# An antibody Fv against an Actinomycetota YcfA family protein

The target is a YcfA family protein from Actinomycetota, and the sequence used here may be just one domain of it. The site is built mostly from loops and neighbouring strands, with a mix of charged, polar and nonpolar side chains. The binder is an antibody Fv of 241 residues.

Target sequence: MGTKTSFPALKPAQLMAVLQREPLAYEIVRQRGSHRRLRSRNGHPDIGFSFHGGITLPPGLVRKVLVGDVGLSEDVARSLL

Starting design: VH: QVQLVQSGAEVKKPGSSVKVSCKASGGNFSSFTISWVRQAPGQGLEWMGWIAPLAGRTNYAQKFQGRVIITADESSNTAYMELNSLKSEDTAVYYCAKNPRERIGGGEYKSLTALGIWGQGTMVTVSS VL: DIVLTQTPLSLPVSLGDQASISCRSSQSLLDINGNNWLHWYLQKPGQSPKLLIYKASNRLSGVPDRFSGSGSGTDFTLKISRVEAEDLGVYFCSQDVQTPTYTFGAGTKLELK

Predicted starting complex, target first:
Amino acid sequence: MGTKTSFPALKPAQLMAVLQREPLAYEIVRQRGSHRRLRSRNGHPDIGFSFHGGITLPPGLVRKVLVGDVGLSEDVARSLL
Amino acid sequence: QVQLVQSGAEVKKPGSSVKVSCKASGGNFSSFTISWVRQAPGQGLEWMGWIAPLAGRTNYAQKFQGRVIITADESSNTAYMELNSLKSEDTAVYYCAKNPRERIGGGEYKSLTALGIWGQGTMVTVSS
Amino acid sequence: DIVLTQTPLSLPVSLGDQASISCRSSQSLLDINGNNWLHWYLQKPGQSPKLLIYKASNRLSGVPDRFSGSGSGTDFTLKISRVEAEDLGVYFCSQDVQTPTYTFGAGTKLELK
């Protein structure tokens, strides 16, 4: 079955890797302590990313970043994970 | 491999418009960014603008703002560049181009963002 | 706008020569992440441009190792250790440090003496 029904939990480094690779291609353009400002080289909106350490981000937060902040549809967001 | 194939050469009169197509094959079109670059005979390269279909955004070089319209049709994997109010100095080869992807291991890809894949070019001649 | 200045504009060589082409930027191309957003292309007569070097020093897959790029910030160099006939053409540098805008240098024509 190729259907995804939920988002995975990810560590902050895993979610950052998703953001930085194709097709989102985010890069850090400003950093103050733990707060990072990200800009996409593929035209997606600027977003903030303030998650550090080894604490796993729950599925709802992963969804909020990809669907809410980046603005992807749920299907596109799941396809990147 | 992604390939970009452009529409054929055109001869146009001053004051008219041209619409050049750029069909992408061999990849996921909606995840691409497509740039348009022109080159007048014997001259250098001039970036005109860019479309990011997945993000739903365009950006134009200031020189062409108001005269260029870049669009994409995701169902046909085709980008278009329309240049209006043509003048003789718009005589050029028009290229579409995109960034290649570099494999980073584990089946994942990183954007190079340089223009690594180019169409064959479309000659547009503007003469009376 | 960021201006790229290439020198020389014409570089006559004999086959087997070493060649060196300079690209100078009006603003730094070095970002906060340590990347230099400067790229090199070759356009052979009658062909589309082809990417050789990305991010100052990285050879694209399939580009011969006689090509090397170096530099940081505002000053960049493309070197060809031994020029071959297929290397003749016009070399362009380009930058996109402030996405999405690209600019190109005016080009350097590598040609036989």

All structures and outcomes here are computed, so binding is predicted by a model rather than measured. Numbering runs sequentially along each chain and follows no antibody scheme. Antibody residues are marked heavy or light, and residues with neither label belong to the target. Each mutant is made from the working design, the best so far, and compared with it.

At the start, CDR-H1 and CDR-H2 cover the target's loop from Asn42 to His44, with CDR-H2 also reaching Pro23. CDR-H3 lies against Arg21, Glu22 and Arg41. On the light chain, CDR-L1 follows the strand at Ile28 and Val29, while CDR-L3 meets Arg39 and Arg41.

## The CDR3 loops and CDR-H2

The first mutant combines heavy Tyr109 to Arg and heavy Thr113 to Trp, both in CDR-H3, with light Val97 to Tyr in CDR-L3. The modelled interface deteriorates sharply. Beforehand, heavy Tyr109 only grazes Arg21 and Glu22, heavy Thr113 rests against Arg41, and light Val97 hydrogen-bonds to Arg41 through its backbone. The mutant cannot be placed reliably on the target. Large aromatic rings may crowd Arg41, and a new positive charge may sit badly near Arg21, but the three substitutions cannot be judged separately.

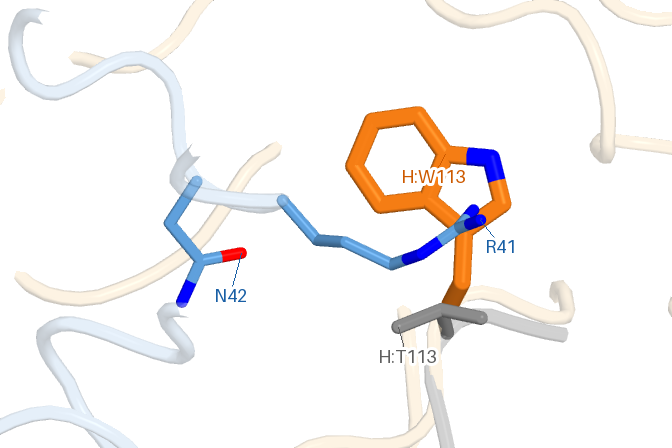
Heavy Thr113 to Trp near target Arg41 and Asn42, laid onto the earlier design's pose, with the old side chain gray, the new one orange and target residues blue. The close-ups each come from a single predicted structure, whose polar contacts are dashed; the text counts only contacts that most of the models share.

Next come heavy Ala52 to Ile and heavy Ala55 to Leu in CDR-H2, together with heavy Arg101 to Tyr in CDR-H3. This mutant scores below the starting design. Heavy Ala52 originally brushes Asn42 and Gly43, heavy Ala55 sits against Gly43 and His44, and heavy Arg101 lies on Glu22. Again there is no dependable model of the complex. The cost could come from added bulk against the target's loop or from removing a positive charge beside Glu22.

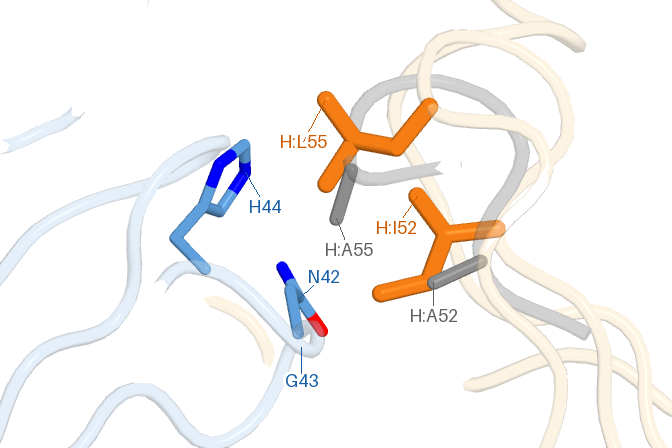
Heavy Ala55 to Leu and heavy Ala52 to Ile, laid onto the earlier design's pose, with target Asn42, Gly43 and His44.

Heavy Ala55 to Leu is then paired with two CDR-H3 substitutions, heavy Glu108 to Tyr and heavy Ser111 to Thr. Together they are predicted to stabilize the complex, and this becomes the working design. Heavy Leu55 keeps His44 and exchanges Gly43 for Leu72, a natural partner for an aliphatic side chain. Heavy Tyr108 gives up the glutamate's salt bridge to Arg21 but still packs there, as an aromatic ring can against arginine. Heavy Thr111 no longer packs on Glu22, but keeps the serine's hydrogen bond to it and adds one to Asn42.

Elsewhere, heavy Arg101 forms a salt bridge with Glu22. Heavy Trp50 lets go of Asn42, and Arg41 loses its packing with heavy Thr113 and its hydrogen bond from light Val97. The credit belongs to the three substitutions as a set, though leucine at heavy 55 is evidently tolerated.

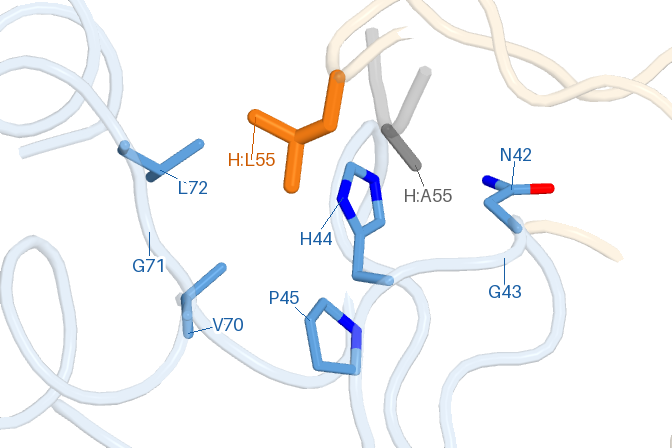
Heavy Ala55 to Leu, with target residues Asn42 to Pro45 and Val70 to Leu72.

## Around His44 and Arg21

Heavy Ala52 to Tyr, in CDR-H2, is predicted to be very harmful. The alanine makes only glancing contact with Asn42, and with tyrosine the model finds no convincing arrangement of the two proteins. A sparse contact does not guarantee spare room. My reading is that the target's loop passes too close here to admit a large ring.

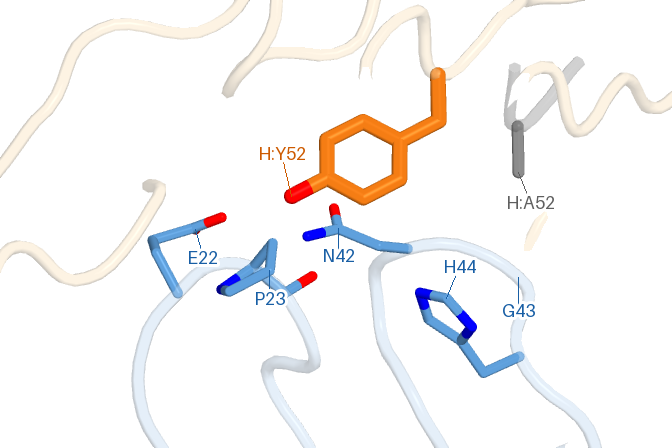
Heavy Ala52 to Tyr, with target Glu22, Pro23, Asn42, Gly43 and His44.

With heavy Tyr108 to Lys in CDR-H3, the modelled interface deteriorates. Lysine still packs against Arg21, as the tyrosine does, but it puts one positive charge beside another. Heavy Ile104 gains contact with Arg21, while heavy Thr111 loses its hydrogen bond to Glu22. Charge repulsion is the simplest inference, since both the original glutamate and the neutral tyrosine avoid it.

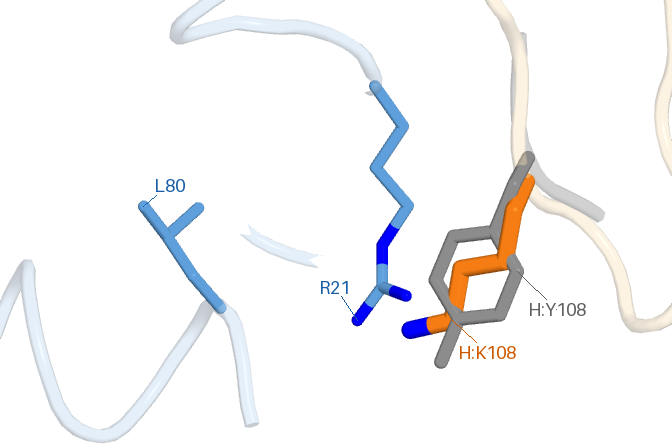
Heavy Tyr108 to Lys, with target Arg21 and Leu80.

The next mutant carries heavy Leu54 to Ile in CDR-H2, heavy Tyr108 to Ser in CDR-H3 and light Asp96 to Leu in CDR-L3. It scores far below the working design. In that design, heavy Leu54 lies against Pro23 and His44, heavy Tyr108 covers Arg21, and light Asp96 holds Arg41 by a salt bridge and a backbone hydrogen bond. The mutant's position on the target is uncertain. Leucine cannot make the salt bridge, serine offers little packing surface, and isoleucine branches closer to the backbone than leucine does, so any of them could contribute.

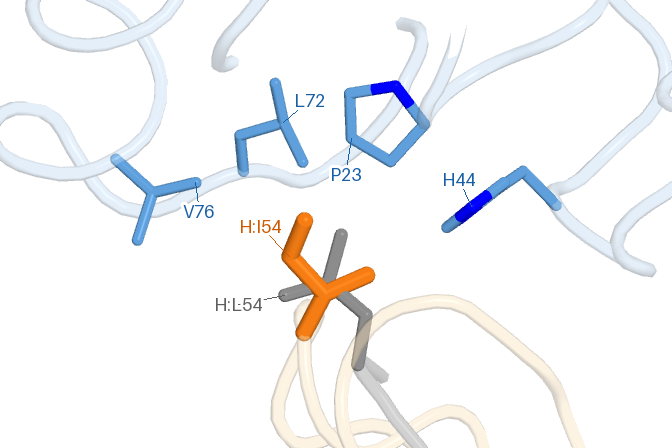
Heavy Leu54 to Ile, with target Pro23, His44, Leu72 and Val76.

On its own, heavy Leu54 to Pro is predicted to destabilize the complex severely. No trustworthy pose remains to show what replaces the leucine's packing on Pro23 and His44. Proline has a shorter reach and restricts the backbone, so it may both leave a gap and distort CDR-H2.

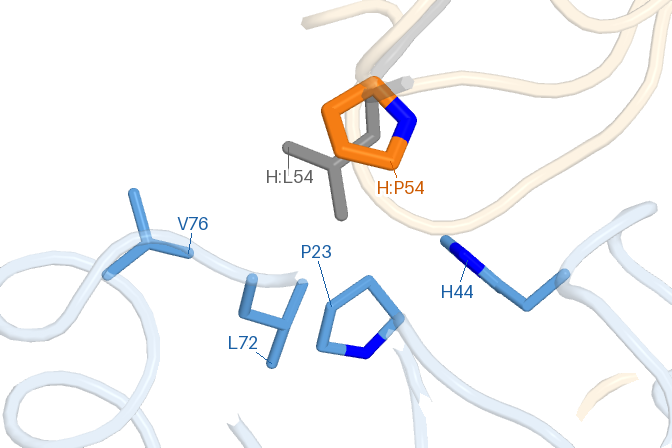
Heavy Leu54 to Pro, laid onto the earlier design's pose, with target Pro23, His44, Leu72 and Val76.

## Asn42, Glu22 and the adjacent strand

In CDR-H1, heavy Thr33 to Val is predicted to be harmless but brings no gain, so threonine stays. The threonine hydrogen-bonds to the backbone of Asn42, whereas valine simply packs against that residue. The two side chains have nearly the same shape, which suggests that fit matters more here than the hydroxyl.

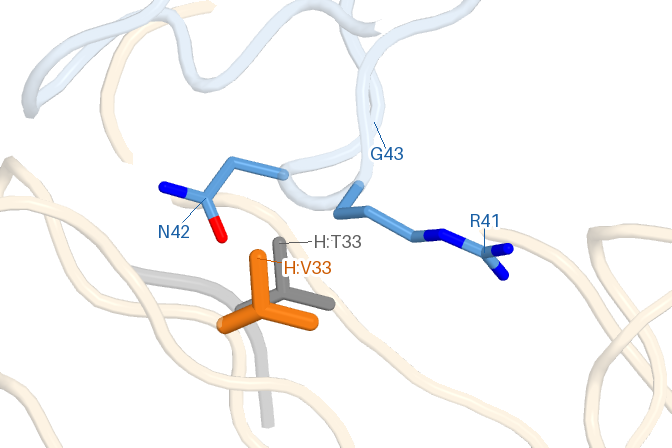
Heavy Thr33 to Val, with target Arg41, Asn42 and Gly43.

The modelled interface deteriorates badly when heavy Tyr109, in CDR-H3, is changed to Asn. In the working design this tyrosine packs on Glu22, and the two residues are hydrogen-bonded backbone to backbone. Asparagine could in principle make the same bond, yet the mutant has no well-defined pose. The ring probably matters, either for its packing or for holding the loop in shape.

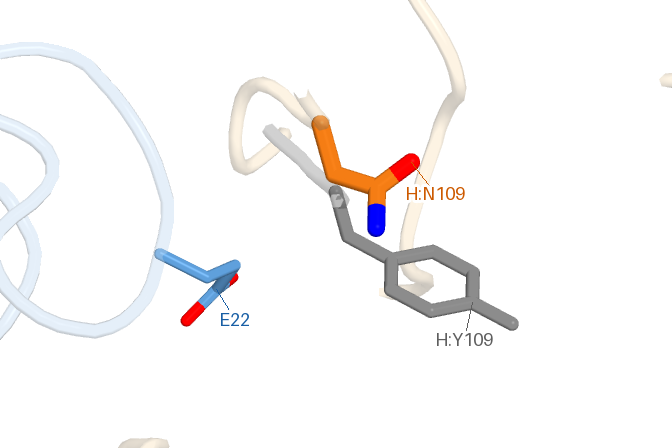
Heavy Tyr109 to Asn, with target Glu22.

Two residues along, heavy Thr111 to Asn also scores far below the working design. The threonine hydrogen-bonds to both Glu22 and Asn42, linking separate loops of the target. Asparagine is polar too, but it is longer and lacks the branch next to the backbone. It may fit this junction less well, although the model is too unsure of the complex to show how.

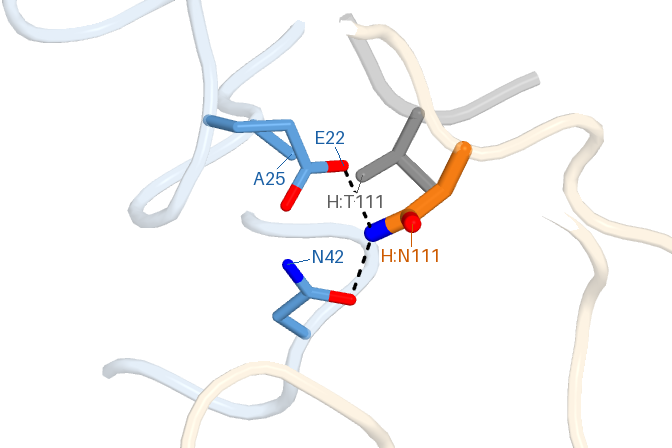
Heavy Thr111 to Asn, with target Glu22, Ala25 and Asn42.

Light Ile32 to Tyr, in CDR-L1, leaves the modelled interface about as good as before and is not carried forward. Isoleucine packs on Val29 and Arg30, while tyrosine keeps Val29 and reaches Gln31 in place of Arg30. This stretch of strand appears open enough to accept either shape, with one contact traded for another.

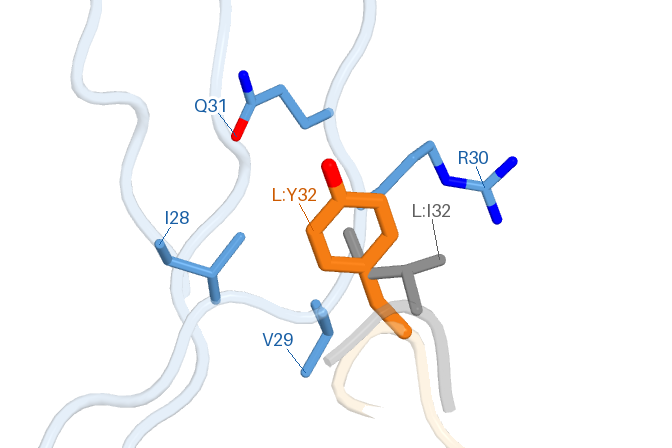
Light Ile32 to Tyr, with target Ile28, Val29, Arg30 and Gln31.

Back in CDR-H3, heavy Tyr109 to Gly is predicted to be strongly harmful. The side chain that packs on Glu22 is gone, and without a reliable pose the fate of the backbone hydrogen bond is unknown. Glycine also makes a loop more flexible. Taken with the asparagine mutant, this suggests that the tyrosine side chain supports the way CDR-H3 meets Glu22.

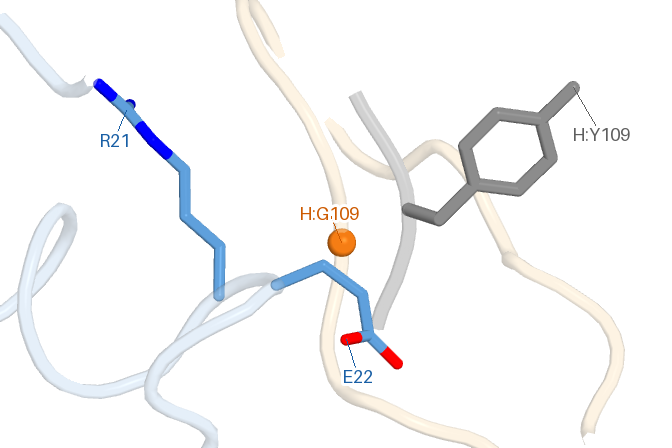
Heavy Tyr109 to Gly, with target Arg21 and Glu22.

## Arg41 and the rim of the site

At a framework position, light Trp37 to Tyr is predicted to be helpful, and it joins the working design. Tryptophan packs against both Glu27 and Arg41. Tyrosine keeps only the packing on Arg41, and light Thr99 also loses touch with Arg39. These losses do not explain the gain. Possibly the smaller ring, with its polar hydroxyl, is more comfortable beside two charged side chains.

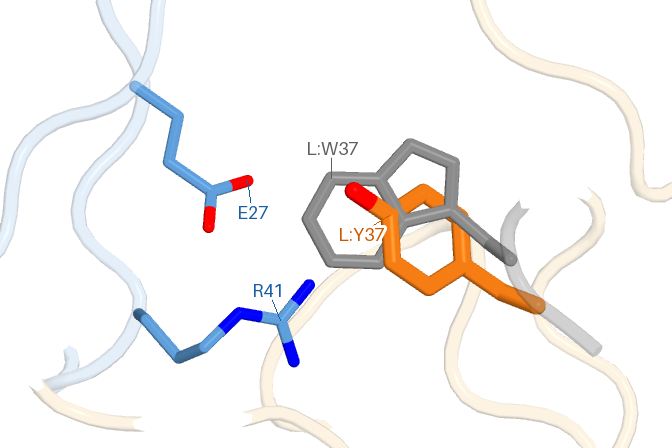
Light Trp37 to Tyr, with target Glu27 and Arg41.

Heavy Ser30 to Asp, in CDR-H1, scores below the new working design. Both side chains merely skim Pro23, and the other changes are gains: heavy Thr33 packs on Asn42 and light Thr99 returns to Arg39. The contacts offer no reason for the decline. A negative charge with no partner on the target might be responsible, but that is a guess.

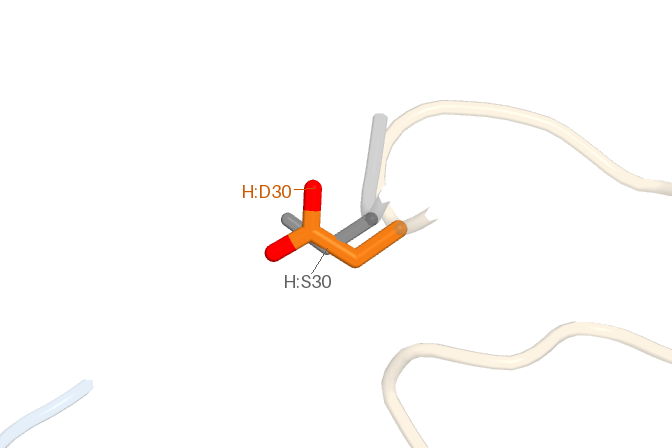
Heavy Ser30 to Asp, with no target residue close enough to be drawn.

Changing heavy Leu112 to His in CDR-H3 is predicted to destabilize the complex greatly. The leucine has only marginal contact with Arg41, yet the mutant fails to settle convincingly on the target. So little direct contact cannot easily account for the effect. The leucine may instead help to support CDR-H3, a job for which a polar ring would be less suited.

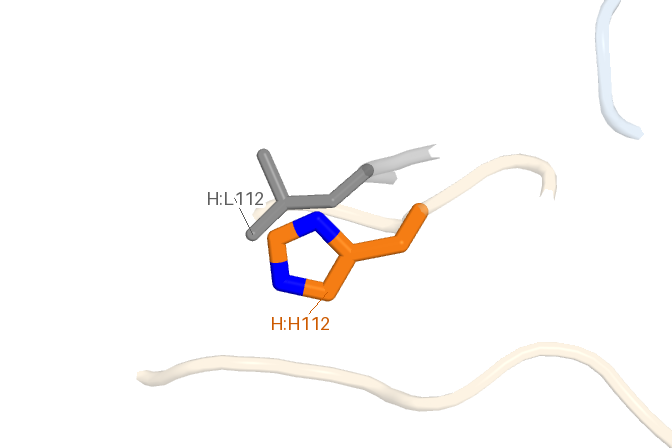
Heavy Leu112 to His, with no target residue close enough to be drawn.

## CDR-H3 and CDR-H2 on either side of Asn42

Heavy Thr111 to Asn is tried again, now with light Tyr37 present, and it scores far below the working design. This time there is a pose to inspect. Asparagine keeps the hydrogen bonds to Glu22 and Asn42 and adds packing on Glu22 and Ala25. Light Asp96 gains a backbone hydrogen bond to Arg41 and light Thr99 packs on Arg39, while heavy Arg101 loses its packing on Glu22. The contacts hardly explain so large a drop, but the same outcome in both backgrounds suggests that the compact threonine fits better.

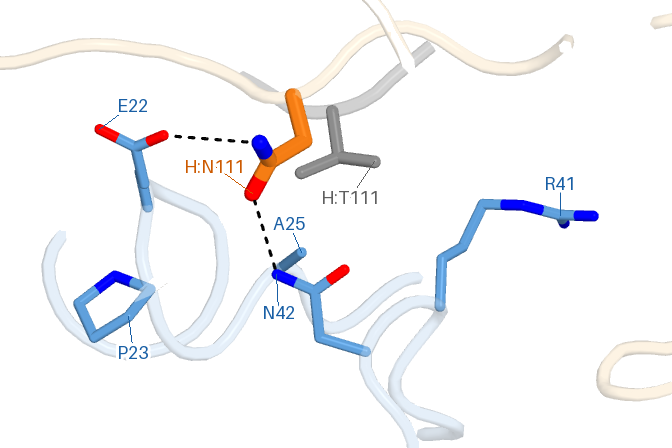
Heavy Thr111 to Asn, with target Glu22, Pro23, Ala25, Arg41 and Asn42.

With heavy Pro53 to Ile in CDR-H2, the modelled interface improves, and the substitution is kept. Neither residue makes lasting contact with the target, so the visible changes lie elsewhere. Heavy Leu54 now reaches Leu72, heavy Leu55 reaches Val70, and heavy Thr33 packs on Asn42, although heavy Thr111 gives up its hydrogen bond to Glu22. Removing proline's backbone constraint probably lets the neighbouring leucines settle onto the target's hydrophobic patch.

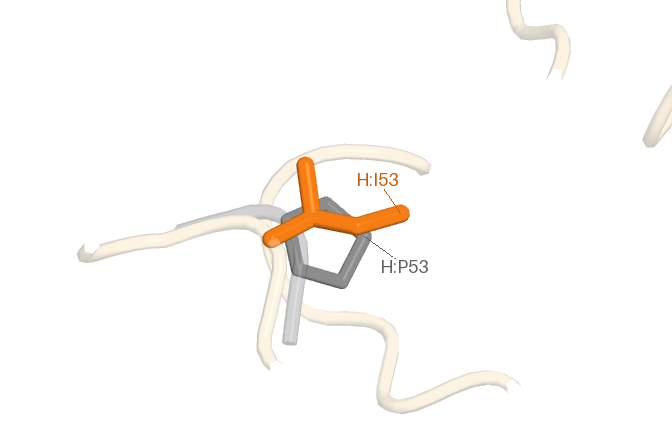
Heavy Pro53 to Ile, with no target residue close enough to be drawn.

Next door, heavy Ala52 to His is predicted to do serious harm. Alanine now packs on Gly43, whereas histidine lies against Asn42. Heavy Thr33 loses both its hydrogen bond and its packing with Asn42, and heavy Leu54 comes away from His44. Heavy Trp50 gains contact with Asn42 and heavy Thr111 recovers its bond to Glu22, evidently without compensating. The ring seems to displace its neighbours, consistent with the poor showing of tyrosine here and of the mutant containing isoleucine.

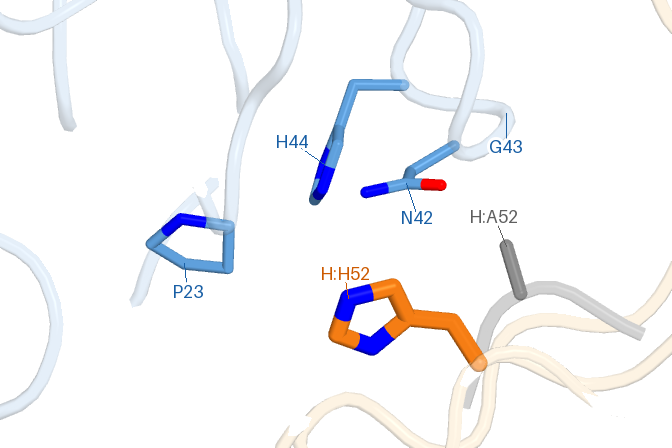
Heavy Ala52 to His, with target Pro23, Asn42, Gly43 and His44.

## What the target wants from a binder

The best design overall carries heavy Ile53, Leu55, Tyr108 and Thr111, together with light Tyr37. It scores far above the starting design, and its interface is predicted with confidence.

Final design: VH: QVQLVQSGAEVKKPGSSVKVSCKASGGNFSSFTISWVRQAPGQGLEWMGWIAILLGRTNYAQKFQGRVIITADESSNTAYMELNSLKSEDTAVYYCAKNPRERIGGGYYKTLTALGIWGQGTMVTVSS VL: DIVLTQTPLSLPVSLGDQASISCRSSQSLLDINGNNYLHWYLQKPGQSPKLLIYKASNRLSGVPDRFSGSGSGTDFTLKISRVEAEDLGVYFCSQDVQTPTYTFGAGTKLELK

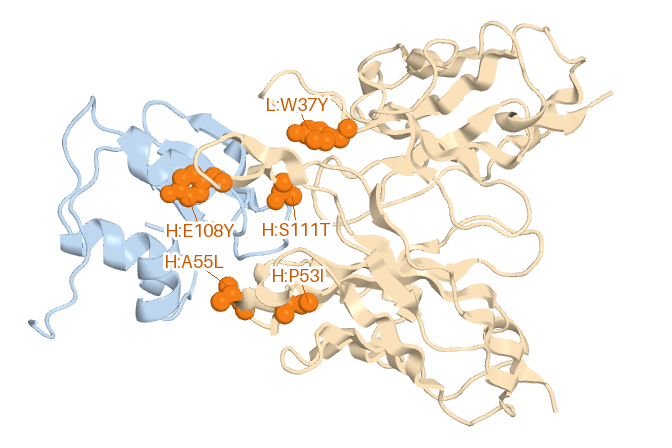
The whole final complex, with the target pale blue, the binder pale orange and side chains that differ from the start as orange spheres.

The predictions favor aliphatic packing from CDR-H2. Heavy Leu54 covers Pro23, His44 and Leu72, and heavy Leu55 covers Val70 and Leu72, helped indirectly by isoleucine at heavy 53. Against Gly43, heavy 52 does best as a small alanine. Beside it, heavy 33 accepts either threonine or valine at Asn42.

In CDR-H3, the favored arrangement has heavy Tyr108 on Arg21, heavy Tyr109 on Glu22 and a compact heavy Thr111 hydrogen-bonded to Asn42, with leucine retained at heavy 112. Heavy Arg101 supplies a salt bridge to Glu22, though it is never changed alone.

The light chain surrounds Arg41 with polar partners. In the final model, light Tyr37 hydrogen-bonds to both Arg41 and Glu27, light Thr99 bonds to the Arg41 backbone, and light Asp96, also untested alone, provides the salt bridge. Along the strand, light 32 tolerates isoleucine or tyrosine.

The predictions argue against rings at heavy 52, proline at heavy 54, a positive charge facing Arg21 and a smaller side chain at heavy 109. They also disfavor asparagine at heavy 111, histidine at heavy 112 and aspartate at heavy 30. Residues with little or no target contact deserve care, since changing them can move the predicted binding in either direction.